The target is a probable chorismate pyruvate-lyase from Nitrincola.

Target sequence: MHYSDIPLNGFTRSTWLSAKRRPALSSHWRNWLCDKGSLTEALIRASHGQFSVKLLSQNLAIPTKDEASALGLNPKQRVLIREVELLGHQQPWVYARSVVPVATLKQCHQRLNRLGSRSLGTMLFTDPTIKRGDIELCHFYANGQAYPSRRSVFWIAAHPLLVTEIFLPPMQQITYHPNA

Starting minibinder: MPRDEFFRRFTRGFSPEARRTVERVVRAANRFFDDVIAGRLSEREERRGLRRLRRRLRRAARLIRREEGADDDDVEILLLFIAAGFVISIVLQ

A model of the two together, with the target as the first chain:
Amino acid sequence: MHYSDIPLNGFTRSTWLSAKRRPALSSHWRNWLCDKGSLTEALIRASHGQFSVKLLSQNLAIPTKDEASALGLNPKQRVLIREVELLGHQQPWVYARSVVPVATLKQCHQRLNRLGSRSLGTMLFTDPTIKRGDIELCHFYANGQAYPSRRSVFWIAAHPLLVTEIFLPPMQQITYHPNA
Amino acid sequence: MPRDEFFRRFTRGFSPEARRTVERVVRAANRFFDDVIAGRLSEREERRGLRRLRRRLRRAARLIRREEGADDDDVEILLLFIAAGFVISIVLQ
């Protein structure tokens, strides 16, 4: 049984379940939640290019117990927490929370320093040390609503970080367009 | 919910000019990486933007070392905040 450890004020959640367990989902939500591709590219396509990012907060803080467990951290270990809204047509579509251990930040800083004249896109497509973990699914609950949600651990040279995405109500009406 | 609480604590005691300089580079980094995430930049624009960001970061680091007595740990903390945008652009892109 998972207690509510959500970082969002007033949110509780269901138990995280692996997408590999093929939970019952509509095709709409299966398309959005289970795609291991770039969410931002999918949102750019769905918004016809009217996509933006709004920074909500960025702080060093203690993660939730659930997040610390997912990352294999001591419960009291400080991490960088960055929260954004991903906007389509200036409307909040997705809330994203990134939990990044300091060791992972230091690794990424070293890579940023060694980028040289390469573009970020080139480095990301050619970096074999970047790995994406399995997608886990749940619902977050607030204000009498259930929000389809996912998270994944990502690895950069064996250093993990966690990304959690909560799909906001407008996404119920937004058609997923697969990458060509 | 606290917004930029660490940033305010990190720059506590800095002169208004030094605090503004640090704030400007952090905002510039956030805007740059948000533009990367949003797909608004060509590869050439990414490279140019990254070079510009590095120059501003070096300038800010020199300023806080010289004028505020910041040590290597203080500069590392600033660099970690910049690296956060880079990390997130990797996983969201």

Every structure and every effect on binding described here is a computed prediction rather than a measurement.

## Step 1: F86L and L92S

Q: Binder F86 rests against target C108, R111, L112, L120 and M123, while binder L92's backbone hydrogen-bonds to target S38 and T40. What is the predicted binding consequence of F86L with L92S?

A: Decline. The starting sequence remains the working design. S92 keeps the backbone bonds, but L86 reaches only target L112 and L120. Leucine may be too small here, though the serine could share the blame.

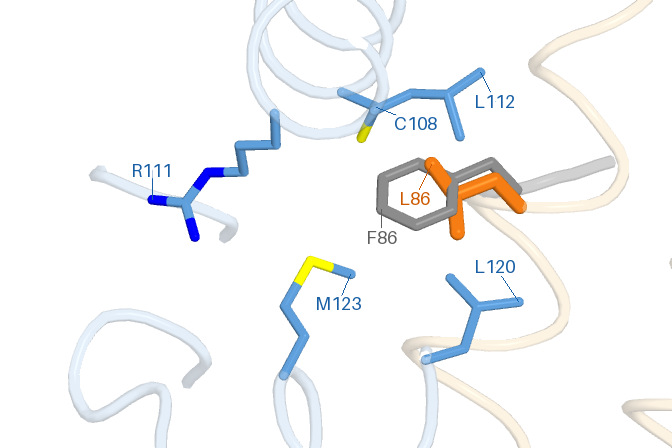
F86L, with the old side chain gray, the new one orange, and target C108, R111, L112, L120 and M123 blue. In every panel, a dashed line is a polar contact in that particular model; the discussion ignores those that don't recur across predictions.

## Step 2: F81L and F86Y

Q: On binder helix 4, F81 lies against target Q58, L60 and L80, and F86 against the patch around target L112. Do F81L and F86Y give the target a stronger partner?

A: No, a weaker one is predicted, so both are dropped. L81 only grazes target Q58 and loses its backbone bond there, while Y86 lets go of target C108 and R111. The lost packing probably outweighs small gains elsewhere.

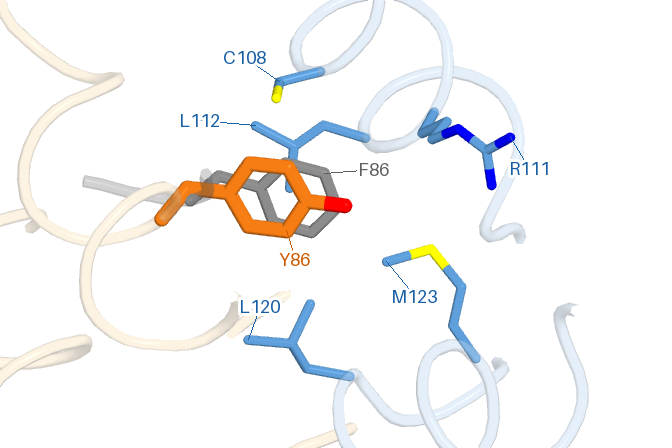
F86Y beside target C108, R111, L112, L120 and M123.

## Step 3: R54Q

Q: R54, on binder helix 3, hydrogen-bonds to the backbone of target L112. What's the verdict on R54Q?

A: Indifferent: predicted binding hardly moves, and R54 stays. Glutamine makes the same bond, which suggests that this contact needs no positive charge.

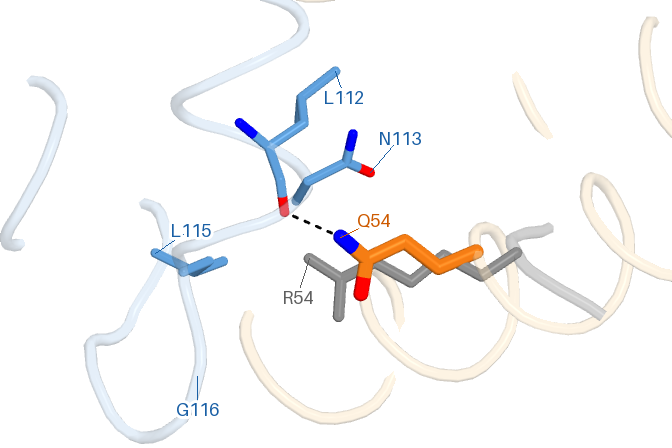
R54Q near target L112, N113, L115 and G116.

## Step 4: F81A and F86L

Q: Binder F81 covers target Q58, L60 and L80, and binder F86 the patch around target L112. Is F81A with F86L harmful or helpful to the complex?

A: Harmful, by prediction, and neither is kept. A81 retains only its backbone bond to target Q58, and L86 again touches just target L112 and L120. Removing the rings probably buries less nonpolar surface, though neither change is tested alone.

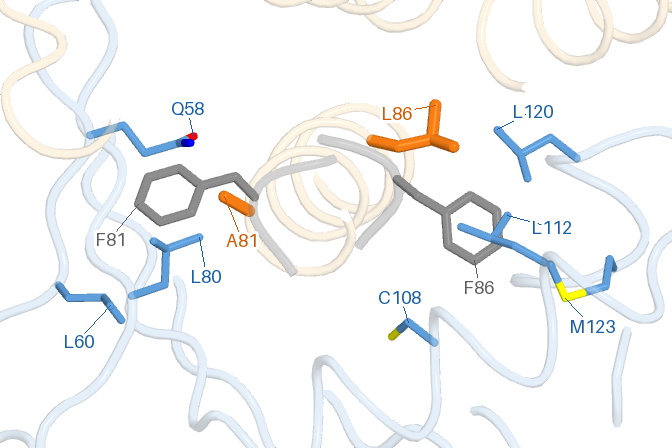
F86L and F81A with target Q58, L60, L80, C108, L112, L120 and M123.

## Step 5: N30D and E43R

Q: N30, on binder helix 2, hydrogen-bonds to target R82, and E43, on helix 3, touches target S119. Briefly, what do N30D and E43R do to predicted binding?

A: They cause a steep decline, and both are discarded. The binder can no longer be placed reliably on the target, so there are no contacts to show which shift in charge matters.

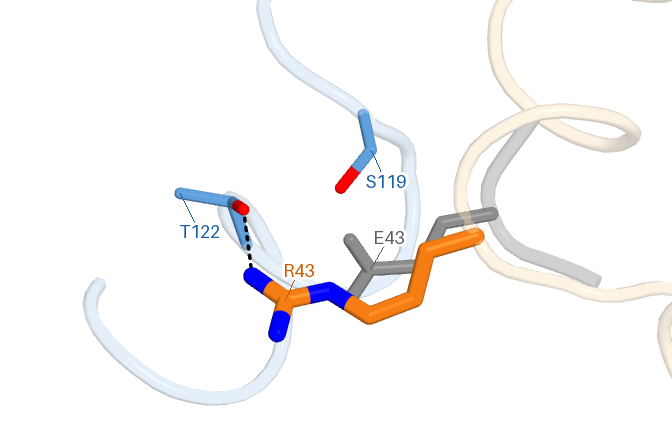
E43R with target S119 and T122.

## Step 6: R54D

Q: Binder R54 still bonds to the backbone of target L112. Could you check whether R54D makes a stronger partner than the working design?

A: Yes, it is predicted to, and R54D is carried forward. D54 has no stable contact with the target, but the binder shifts. Its I37 gains target F51 and its I88 gains target V100, while its F33 and V36 leave target L120.

Unlike arginine or glutamine, aspartate's side chain cannot donate the old hydrogen bond. Releasing that tether may let the binder settle into a better position.

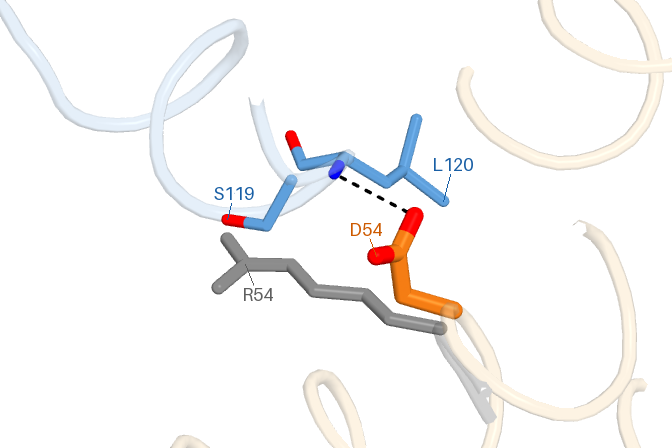
R54D near target S119 and L120, with the old binder laid onto the new pose.

## Step 7: F6W and A83L

Q: F6, on binder helix 1, bonds through its backbone to target N59, while A83, on helix 4, has no lasting target contact. What's the verdict on F6W with A83L?

A: Favorable: stronger predicted binding, so both join the working design. W6 keeps the same bond, and L83 now reaches target L105, C108 and H109. Filling a largely nonpolar gap is the likely benefit, although the tryptophan may also contribute.

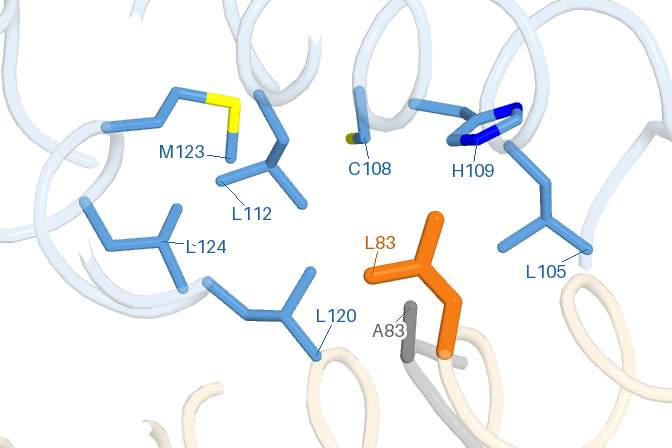
A83L among target L105, C108, H109 and their neighbors.

## Step 8: D34E

Q: D34, on binder helix 2, just brushes target V53. Does D34E harm or help the complex?

A: Neither; the prediction is roughly neutral, and D34 stays. The longer glutamate settles against target V53, while binder L50 loses target G121. These small differences may cancel.

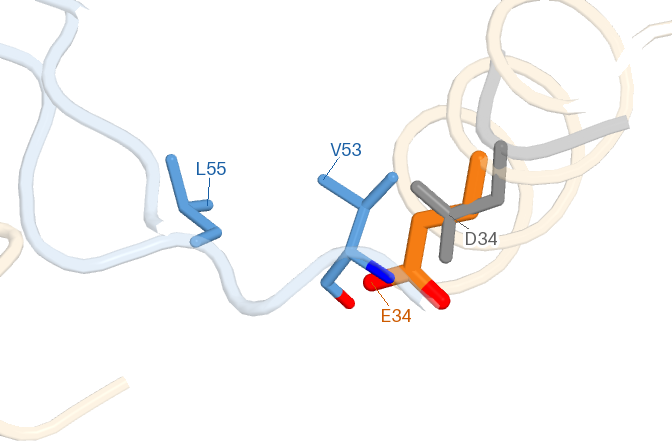
D34E beside target V53 and L55.

## Step 9: W6Q and I37W

Q: Binder W6 has a backbone bond to target N59, and I37, on binder helix 2, nestles against target F51 and V53. How would you sum up W6Q with I37W?

A: A large predicted decline, and neither is kept. No trustworthy arrangement of the complex emerges. Tryptophan may be too bulky for isoleucine's place, or glutamine may unsettle helix 1, but contacts cannot decide the matter.

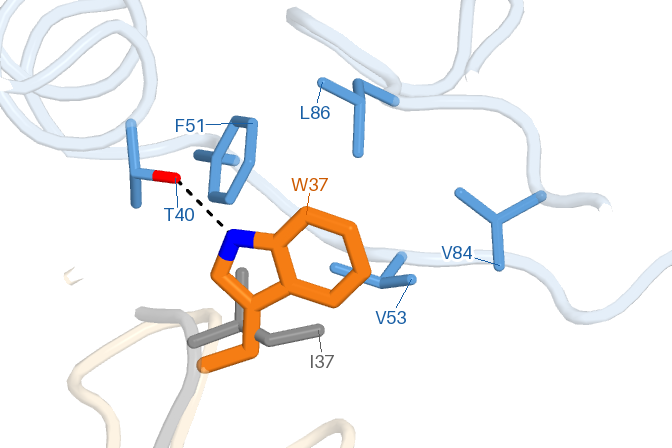
I37W with target T40, F51, V53, V84 and L86.

## Step 10: V91I and L92F

Q: At the end of binder helix 4, V91 touches target I130, F154 and L161, and L92's backbone bonds to target T40. Do V91I and L92F make a stronger partner?

A: No, a far weaker one as modelled, so the working design stands. I91 loses target I130, while F92 meets target V163 and moves its backbone bond to target S38. The added bulk may fit poorly against these target strands.

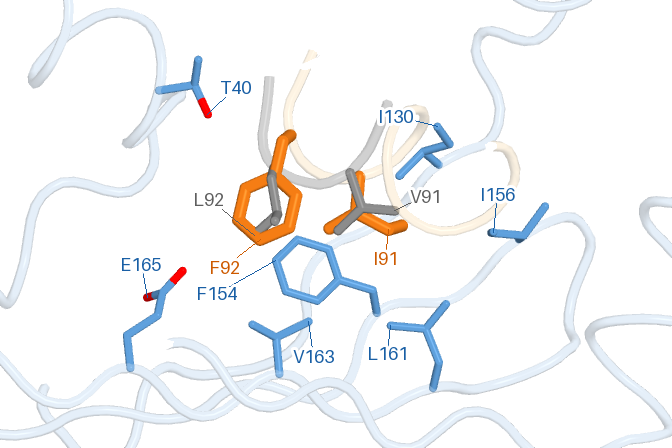
L92F and V91I with target T40, I130, F154, L161 and V163.

## Step 11: L79I and V87L

Q: On binder helix 4, L79 leans on target H109, and V87 only skims target C108, I156 and L161. What's the verdict on L79I with V87L?

A: Favorable: computed binding strengthens, and both are carried forward. I79 keeps target H109, and L87 sits against target I156. Elsewhere, binder R3 gains a bond to target L55's backbone, and binder L80 reaches target H109. Leucine's extra length plausibly closes a gap at 87, though the credit cannot be divided between the changes.

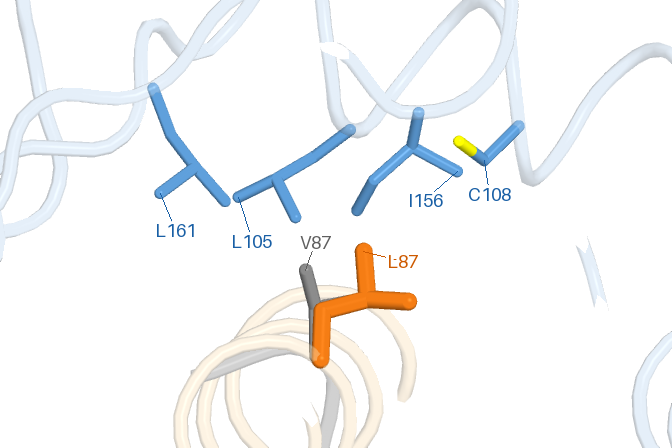
V87L among target L105, C108, I156 and L161.

## Step 12: I88L and V91I

Q: Binder I88 contacts target R82, S98 and V100, and binder V91, a helical turn away, contacts target F154 and L161. Is I88L with V91I harmful or helpful?

A: Very harmful in the prediction, and both are dropped. Each position keeps its partners, and L88 adds target L161, but binder R3 and N30 lose their hydrogen bonds to target L55 and R82. Reshaping these side chains may nudge the rest of the binder out of place.

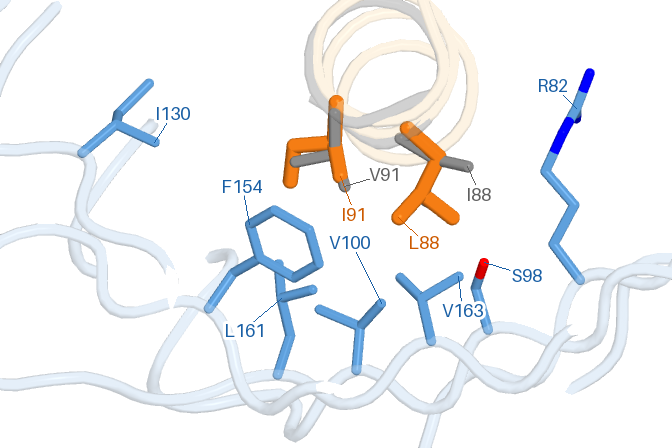
I88L and V91I with target R82, S98, V100, F154 and L161.

## Step 13: L87I and L92Q

Q: Binder L87 touches target I156, and binder L92's backbone bonds to target T40. What is the expected effect of L87I with L92Q on binding?

A: Decline. Both leucines stay. The binder shifts, with I87 trading target I156 for L105 and C108, and Q92 giving up its bond to lie against target F154 and V163. A polar amide probably suits that oily surface poorly, and binder R3 and N30 again lose their hydrogen bonds.

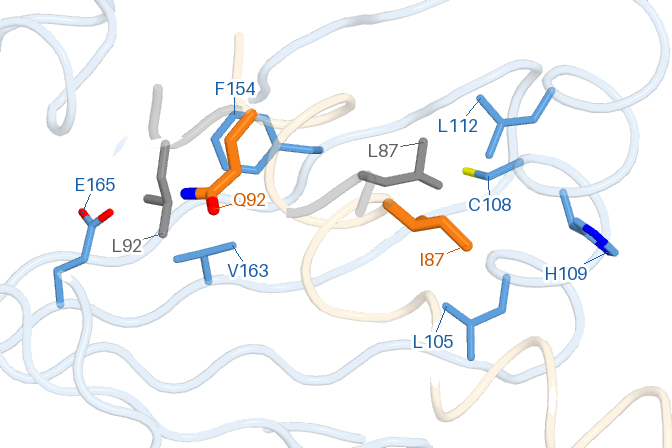
L92Q and L87I near target L105, C108, F154 and V163, with the old binder laid onto the new pose.

## Step 14: E76F and I79L

Q: On binder helix 4, E76 lightly brushes target K106 and H109, and I79 rests on that same histidine. Would E76F with I79L give the target a stronger partner?

A: No, the prediction is a weaker one, and neither is adopted. F76 presses against target K106 and H109, and L79 keeps H109, but binder L80 loses both. The ring appears to displace a neighbor's contacts, and it also removes a negative charge near the lysine.

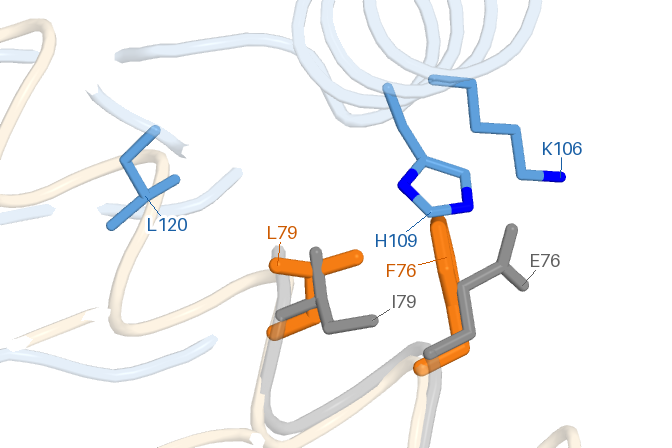
E76F and I79L with target K106, H109 and L120.

## Step 15: L57T

Q: L57, on binder helix 3, makes no consistent target contact. What's the verdict on L57T?

A: Indifferent: no real change in predicted binding, so L57 stays. Threonine makes no lasting contact either, which may explain the tolerance. Binder R3 loses its bond to target L55 and binder L80 leaves target H109, at little apparent cost.

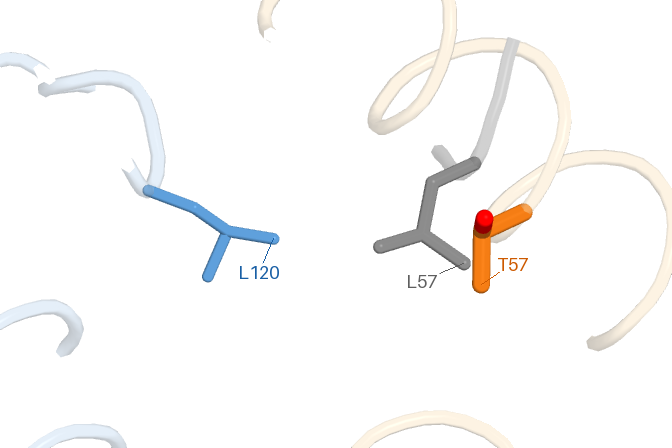
L57T with target L120.

## The final design

The best design comes from step 11 and carries F6W, R54D, L79I, A83L and V87L. It is predicted to bind far better than the start, with a confidently modelled interface.

Final sequence: MPRDEWFRRFTRGFSPEARRTVERVVRAANRFFDDVIAGRLSEREERRGLRRLDRRLRRAARLIRREEGADDDDVEILILFILAGFLISIVLQ

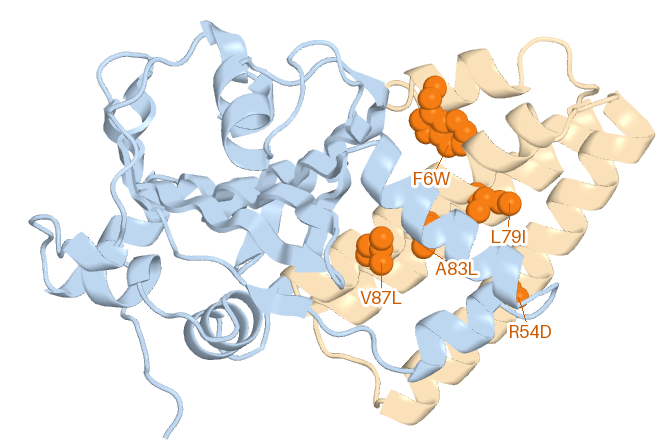
The final complex, with the target pale blue, the binder pale orange and the changed side chains as orange spheres.

## What this target wants

The predictions favor a closely fitted nonpolar face on binder helix 4. That means phenylalanine at 81 against target Q58, L60 and L80, leucine at 83 against target L105 and C108, and leucine at 87 against target I156. Binder I79, L80, F86, I88 and V91 fill out the face, and the backbone of binder L92 and Q93 bonds to target T40 and S38. Most of these preferences are inferred from paired changes.

Elsewhere on the binder, the favored design keeps a medium-sized nonpolar residue at 37 against target F51 and V53, and asparagine at 30 bonded to target R82. Aspartate at 54 does better than arginine or glutamine, despite having no steady partner.

The predictions argue against shrinking the binder's rings at 81 and 86, or adding bulk around 91 and 92. Pairs that include tryptophan at 37, phenylalanine at 76 or a polar residue at 92 also fare poorly, as does altering the charges at 30 and 43 together.